The target was an HTH LytTR-type domain-containing protein from unclassified Bacteroidota.

Target sequence: MTKSNEEPLHFIKCNKELQAISLKDITYINCNGYICSIYNEEDKLIASQTKLLKNYETELEQFGFVRINRKTIINAKSIKQIDLKNRKIILTNNKIMTVSRRKLIILRKKFEN

Starting antibody Fv, with the heavy chain (HC) and light chain (LC) each numbered sequentially: VH: QVQLVQSGAEVKKPGSSVKVSCKASGGSSTLPIFSWVRQAPGQGLEWMGWIFRASGLTNYAQKFQGRVIITADESSNTAYMELNSLKSEDTAVYYCAKKPLPPPGTVDDDDPDLPYIWGQGTMVTVSS VL: DIVLTQTPLSLPVSLGDQASISCRSSQSLLDSYGDTELHWYLQKPGQSPKLLIYKVSNRYSGVPDRFSGSGSGTDFTLKISRVEAEDLGVYFCSQYDELFTITFGAGTKLELK

Predicted structure:
């Protein structure tokens, strides 16, 4: 579940300033092209960055973040429910996300064990 | 009805600055990017930069880096483009263009692909 | 940097003629999502550019069916089956990438002989 690490930080440029963001405050990251936006539990945008989603995926996987489709990485601790039949994830804030067919296989294995 | 309304024409002296506004009215429920494009008389179109309104993230064309500042006021649904150290070759019509982006939580196949919407343009004349 | 090369730069026609305008990209415009953000605009004197065709071949709302777009990869074409007086002006191809950097062709002036 949650690792013992209380304050792992992710550094981003936001409005041309370097900003540290605690990973525990990140619920999901959503990208339109290379414009990636970081959201918290209240579904509030807390930062944006020009970055490849694949780079976020690689960097954050060790901290319990999972890519669910071509646009979105979520914090696994923020998953409330997974509806595998309909390819939906319900977050703890009740936001509903769609899982791509390709990513569903990975998620099924991760949460069945 | 959605439209972009830009501030009026300006006449400026070399070395001064200009700030052009672009106000969106109507349905702006998406996460828009506001781009600025200019056109010198008898010339083609030239992209200057954009702002992602929701966060203030900007990206500028290299030619304008250091001279252009693009900002946005989320409460008034207005974007601004400021161009500093004006020269006579900056005489042009300046356009804003809005690109709506899909909201979070959707997949690409379900996303509407909405095109850019353009403002009417703002003539900026730089002369002594 | 992507360069869009339009040919011809000037296209004299008689009303009723078929017109064809080429746009060639310095590199493939097929993005990582399988989309091609190649667009066509018409600009009449004293007016802002008006969208005609988006994503290679899709007519924008209100655009007559005498306009058509085609192409893939690096080579794109706008065709007008029968030129009318309101079609005169300057045609631009345009593209944007996943960073939303916009590139324009130099334009093709469609004018009467």
């Amino acid at each position: 579940m949650t690792k013992s690490n209380e304050e792992p930080l992710h550094f981003i440029k936001c409005n041309k300033e370097l900003q540290a963001i605690s990973l525990k405050d990140i619920t999901y990251i959503n990208c339109n092209g290379y414009i990636c936006s970081i959201y918290n539990e209240e579904d509030k945008l807390i930062a944006s960055q020009t970055k490849l989603l694949k780079n976020y995926e690689t960097e954050l996987e060790q901290f319990g973040f999972v890519r669910i489709n071509r646009k979105t990485i979520i914090n696994a601790k923020s998953i409330k429910q997974i509806d595998l039949k309909n390819r939906k994830i319900i977050l703890t804030n009740n936001k509903i996300m769609t899982v791509s067919r390709r990513k569903l296989i990975i998620l099924r294995k991760k949460f069945e064990n | 009805q959605v439209q972009l309304v830009q501030s009026g024409a300006e006449v400026k002296k070399p070395g001064s600055s200009v700030k052009v506004s672009c106000k969106a009215s109507g349905g702006s429920s998406t996460l828009p990017i506001f781009s600025w494009v200019r056109q010198a008389p008898g010339q083609g179109l030239e992209w200057m930069g954009w702002i992602f309104r929701a966060s203030g993230l900007t990206n500028y064309a290299q030619k304008f880096q250091g001279r252009v500042i693009i900002t946005a006021d989320e409460s008034s649904n207005t974007a601004y483009m400021e161009l500093n150290s004006l020269k006579s070759e900056d005489t042009a019509v300046y356009y804003c263009a809005k690109k709506p982006l899909p909201p979070p939580g959707t997949v690409d196949d379900d996303d509407p692909d909405l095109p850019y919407i353009w403002g009417q343009g703002t003539m900026v004349t730089v002369s002594s | 940097d992507i360069v869009l090369t339009q040919t011809p730069l000037s296209l004299p026609v008689s009303l009723g003629d078929q017109a064809s305008i080429s746009c060639r990209s310095s590199q493939s415009l097929l993005d990582s999502y399988g989309d091609t953000e190649l667009h066509w605009y018409l600009q009449k004197p004293g007016q802002s550019p008006k969208l005609l065709i988006y994503k290679v071949s899709n007519r924008y709302s209100g655009v007559p069916d005498r306009f058509s777009g085609s192409g893939s990869g690096t080579d794109f074409t706008l065709k007008i089956s029968r030129v009318e007086a309101e079609d005169l002006g300057v045609y631009f191809c345009s593209q944007y990438d996943e960073l939303f950097t916009i590139t324009f062709g130099a334009g093709t002036k469609l004018e009467l002989k």

All structures and binding effects described here were predicted by a model, and none is an experimental finding.

Round 1 combined HC L31→N, HC F52→D and LC I102→R. Versus the template (the best design so far, at this point the starting Fv), the variant was predicted to bind much worse, and it could not be placed reliably on the target. HC F52, in CDR-H2, had packed against target I35 and S48, whereas HC L31 had only grazed target Y39 and LC I102 had made no stable contact. Replacing an aromatic ring with a carboxylate beside an isoleucine was a plausible cause, although the three substitutions could not be separated.

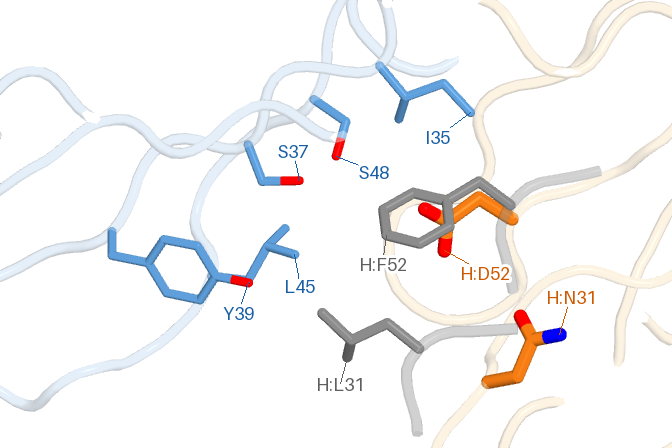
HC F52→D and HC L31→N near target I35, S37, Y39, L45 and S48, with old side chains in gray, new ones in orange and target residues in blue. The close-ups each come from a single predicted structure, whose polar contacts are dashed; a bond that most other predictions lack is treated as absent in the text.

Round 2 tested LC D31→N in CDR-L1. With this substitution in place, predicted binding to the target was stronger than for the template. Neither side chain made a lasting contact with the target, and nearby LC Y33 lost a hydrogen bond to the backbone of target R70, so the contacts did not explain the gain. Exchanging a carboxylate for a neutral amide of similar size may have acted indirectly on the loop. The variant became the new template.

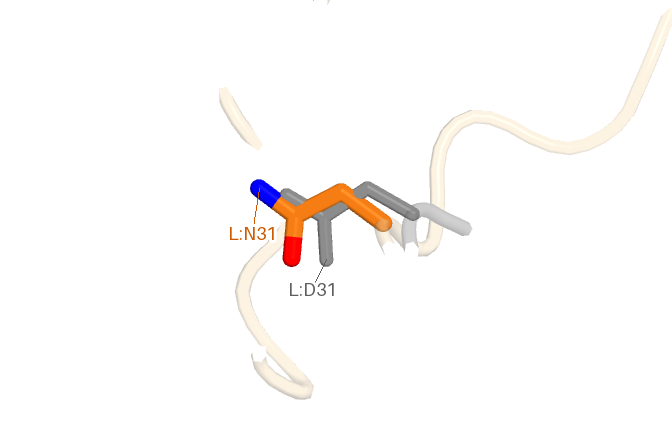
LC D31→N, with no target residue close enough to be drawn.

In round 3, predicted affinity following HC A54→R, HC P104→F and LC Y33→F turned out far lower, and no credible complex emerged. HC P104, in CDR-H3, had rested against target Y28, N30 and Y39, and HC A54 had lain at the edge of target L45. LC Y33 had packed against target R70 and formed hydrogen bonds with it and with the backbone of target G33. Proline both restrains a loop and stacks well on aromatic rings, so its loss may have mattered, but the bulky arginine or the missing hydroxyl could also have contributed.

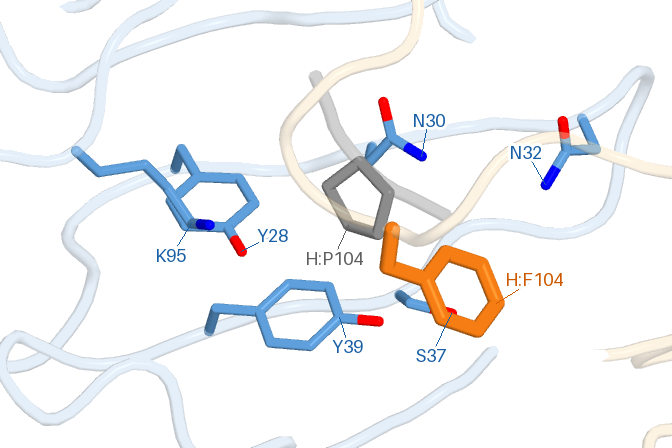
HC P104→F with target Y28, N30, N32, S37, Y39 and K95.

Round 4 introduced HC S55→I in CDR-H2. Versus the template, this variant was expected to bind much worse, and its position on the target was left uncertain. The serine had formed a hydrogen bond with target S48. Isoleucine has no polar group in its side chain and is branched close to the backbone, so it probably removed that bond while crowding a site suited to a small polar residue.

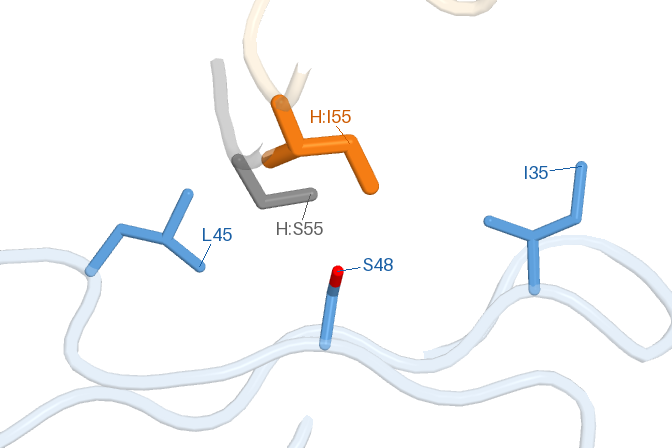
HC S55→I with target I35, L45 and S48.

In round 5, with HC T106→S in place, modelled binding was about the same as for the template. The threonine, in CDR-H3, had only brushed target K71, and the serine made no persistent contact. The methyl group that distinguishes the two residues apparently contributed little. The substitution was not carried forward.

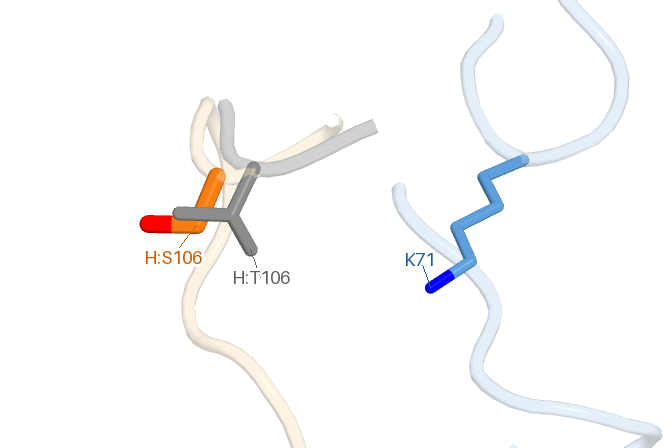
HC T106→S with target K71.

In round 6, computed affinity following HC I33→M turned out far lower, with no dependable binding mode. HC I33, in CDR-H1, had packed against target I35, a residue also contacted by HC W50, HC F52 and LC F100. Methionine is hydrophobic too, but it is longer, unbranched and more flexible. The result suggested that this cluster depended on side-chain shape as well as on nonpolar character.

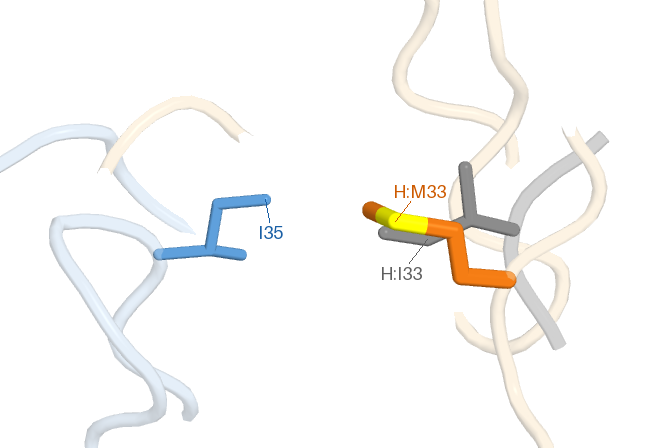
HC I33→M with target I35.

Round 7 combined HC L31→N, HC T106→S and HC D110→G. Versus the template, the variant was predicted to bind much worse and yielded no trustworthy complex. HC L31 and HC T106 had made only marginal contact with target Y39 and K71, respectively, and HC D110 had no stable partner on the target, so the contacts offered little explanation. Because HC T106→S had been neutral alone, suspicion fell on the other two substitutions, which might have altered the shape or flexibility of their loops. HC L31→N had also been present in round 1, but neither round isolated it.

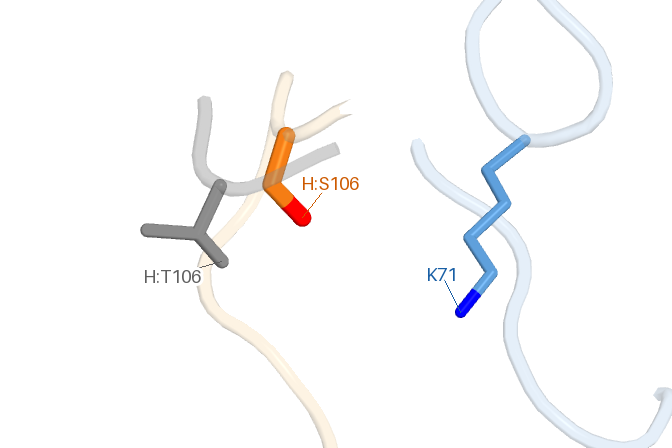
HC T106→S with target K71.

In round 8, with HC T58→N in place, predicted binding was essentially that of the template. The threonine, in CDR-H2, had hydrogen-bonded to target N15 through both its backbone and its side chain, and the asparagine kept only the backbone bond. The side-chain bond therefore seemed dispensable, perhaps because water could satisfy the same polar groups. The template was retained.

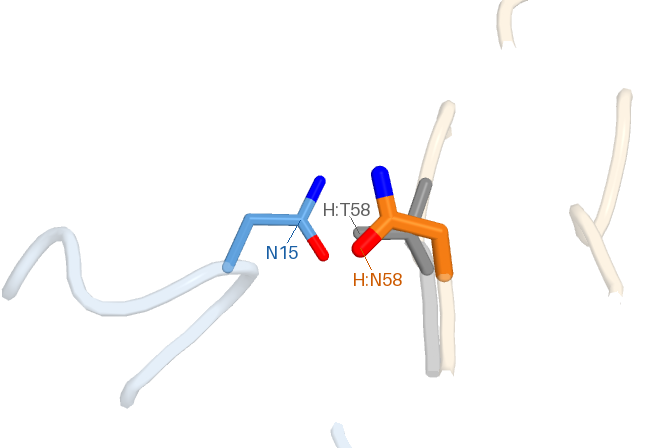
HC T58→N with target N15.

In round 9, modelled affinity following HC S55→R turned out far lower, and the antibody shifted on the target. The hydrogen bond from the serine to target S48 disappeared, and the backbone of the arginine bonded to target N15 instead. HC F52 lost its packing against target L45, HC G56 its backbone hydrogen bond to target N15, and HC L57 its packing against target C14. Together with round 4, this suggested that a large side chain at HC 55, whether charged or nonpolar, kept CDR-H2 from seating properly.

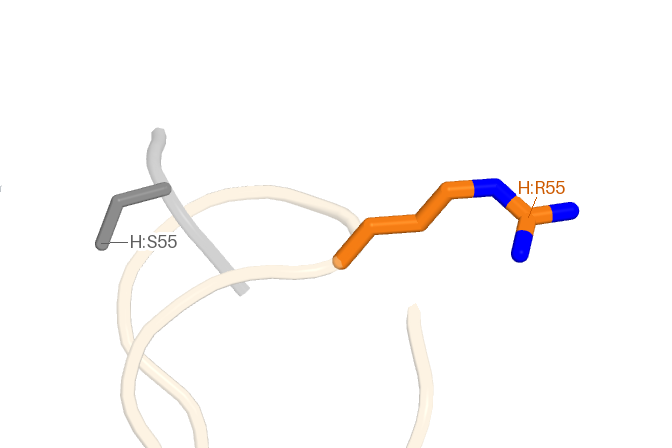
HC S55→R, with the earlier binder laid onto the variant's pose and no target residue close enough to be drawn.

Round 10 combined HC A54→P, HC P100→D and HC P103→E. Versus the template, the variant was expected to bind better. The proline at HC 54 grazed target L45 much as the alanine had, and HC 100 and 103, both in CDR-H3, made no stable target contact before or after. The contacts thus did not account for the gain. The new proline may have steadied the CDR-H2 turn, or the added carboxylates may have suited a lysine-rich target at longer range, but no substitution could be credited individually. All three entered the template.

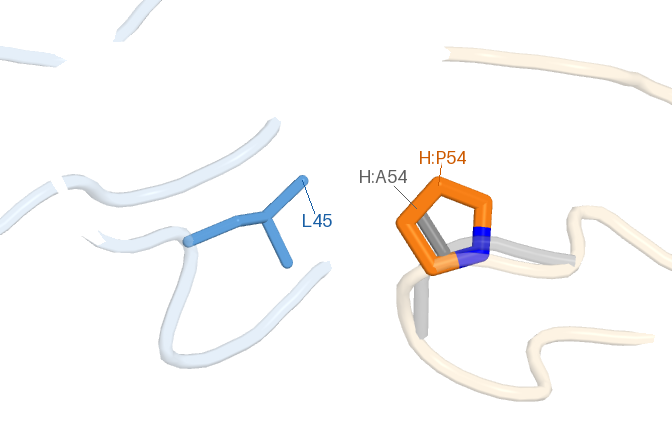
HC A54→P with target L45.

In round 11, with HC T106→I, HC D108→N and LC S32→T in place, computed binding was about the same as for the template. HC T106 had no lasting contact in this template, and the isoleucine just reached target K88 and T98. HC 108 remained away from the target, while LC 32 lost a glancing contact with target R70. These positions appeared to be peripheral, although small opposing effects could have cancelled. None of the substitutions was kept.

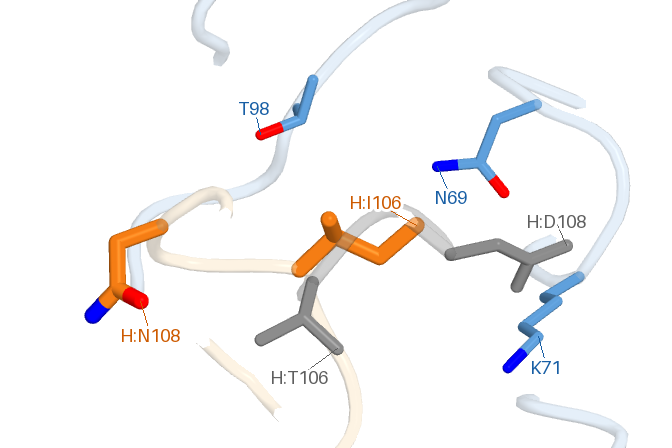
HC T106→I and HC D108→N with target N69, K71 and T98.

In round 12, predicted affinity following HC L57→A, HC P104→L and LC E98→P turned out far lower, and the complex could not be modelled with confidence. HC L57 had packed against target C14, S48 and Q49, a span that alanine is probably too short to cover. HC P104 had again lain against target Y28, N30 and Y39. LC E98, in CDR-L3, had packed on target Y34 and shared a backbone-to-backbone hydrogen bond with it, which proline could disrupt by lacking an amide hydrogen or by bending the chain. Any of the three could have been responsible.

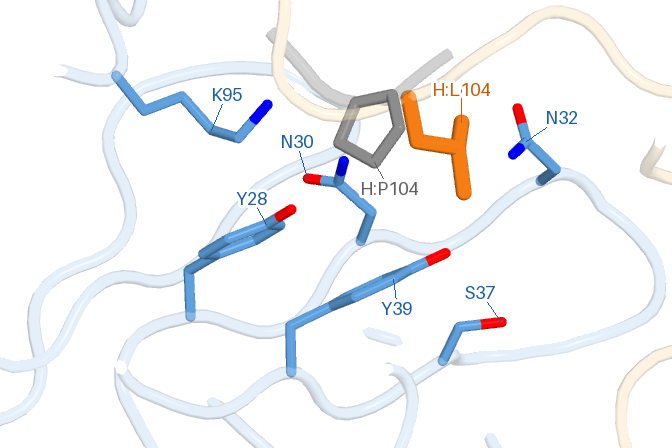
HC P104→L with target Y28, N30, N32, S37, Y39 and K95.

Round 13 combined HC F52→L, HC S55→G and LC L99→F. Versus the template, the variant was predicted to bind worse. HC F52 had packed against target I35, L45 and S48, whereas the leucine only skimmed target I35, S37 and S48. The glycine gave up the hydrogen bond and packing of the serine with target S48, leaving slight contacts with target C14 and L45. At LC 99, phenylalanine packed against target Y34 and T50 as leucine had. Elsewhere, HC P54 gained packing against target L45, but HC I33 came away from target I35 and HC P102 lost its backbone hydrogen bond to target N32. The pattern pointed to looser heavy-chain packing, without singling out one substitution.

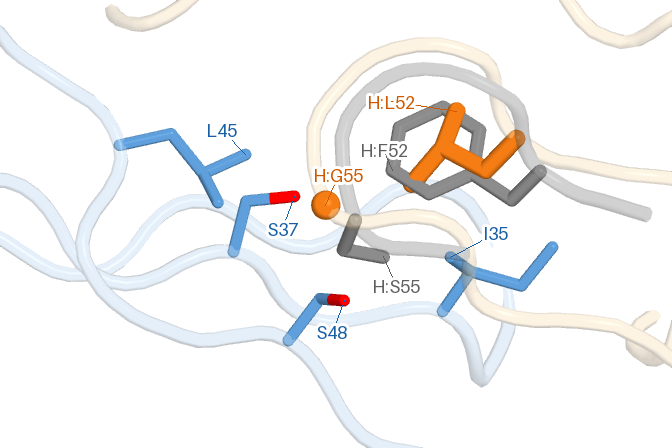
HC F52→L and HC S55→G with target I35, S37, L45 and S48.

In round 14, with LC Y33→F in place, expected binding was about the same as for the template. The ring still packed against target R70, but the hydrogen bonds to target G33 and R70 were lost, as was the packing against target G33. HC D111 gained a salt bridge with target K71, which may have compensated. The tyrosine hydroxyl thus seemed inessential, making the heavy-chain substitutions the likelier cause of the loss in round 3. The template kept its tyrosine.

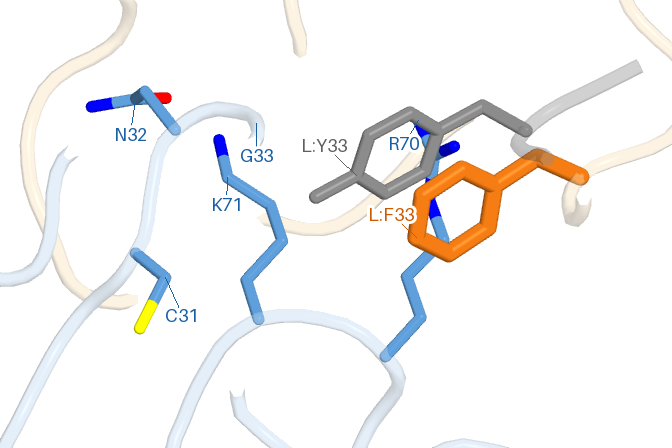
LC Y33→F with target C31, N32, G33, R70 and K71.

In round 15, modelled affinity following HC T106→N turned out essentially unchanged. The threonine had made no stable contact, and the asparagine came only lightly against target K88 and T98. As with serine and isoleucine at this position, the side chain appeared to lie too far toward the rim of the interface to matter. The substitution was not adopted.

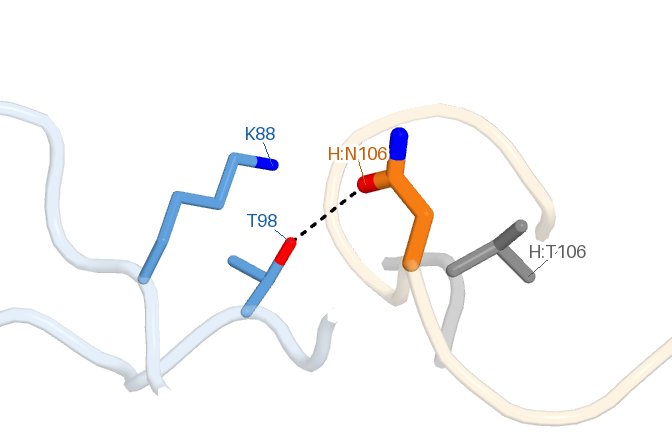
HC T106→N with target K88 and T98.

The best design overall was the template from round 10, which carried LC D31→N, HC A54→P, HC P100→D and HC P103→E. It was predicted to bind far better than the starting Fv, with a confidently modelled interface.

Final sequence: VH: QVQLVQSGAEVKKPGSSVKVSCKASGGSSTLPIFSWVRQAPGQGLEWMGWIFRPSGLTNYAQKFQGRVIITADESSNTAYMELNSLKSEDTAVYYCAKKDLPEPGTVDDDDPDLPYIWGQGTMVTVSS VL: DIVLTQTPLSLPVSLGDQASISCRSSQSLLNSYGDTELHWYLQKPGQSPKLLIYKVSNRYSGVPDRFSGSGSGTDFTLKISRVEAEDLGVYFCSQYDELFTITFGAGTKLELK

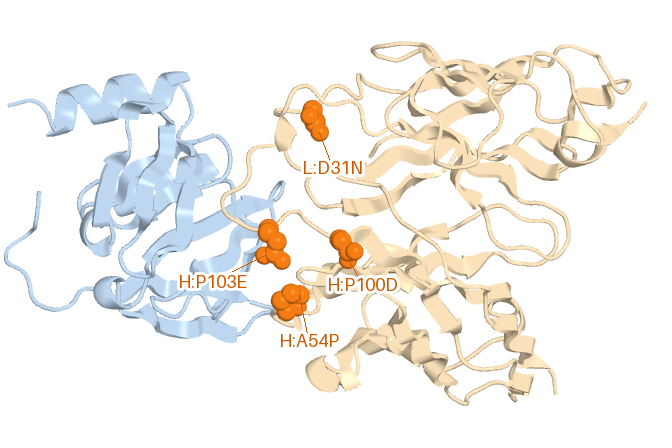
The final complex, with the target in pale blue, the binder in pale orange and the side chains that differ from the start as orange spheres.

The predictions favored a closely fitted hydrophobic cluster around target I35, formed by a branched isoleucine at HC 33 and aromatic rings at HC W50, HC F52 and LC F100. Beside it, they favored a small hydroxyl-bearing residue at HC 55 for target S48. The best design also kept HC L57 against target C14, S48 and Q49, and HC P104 against target Y28, N30 and Y39, although these two residues, like HC F52, were replaced only in combinations. Backbone hydrogen bonds joined HC G56 and T58 to target N15, HC P102 to target N32 and LC E98 to target Y34. Leucines at HC 101 and LC 99 packed against target N32 and against target Y34 and T50, respectively, and either tyrosine or phenylalanine at LC 33 served to cover target R70.

The predictions disfavored methionine at HC 33, large side chains at HC 55, and combinations that shrank HC F52 or L57, replaced HC P104 or included HC L31→N. They tolerated the substitutions tried at HC 58 and HC 106. The predicted gains came from leaving the contact residues intact and changing loop positions with little or no direct contact with the target.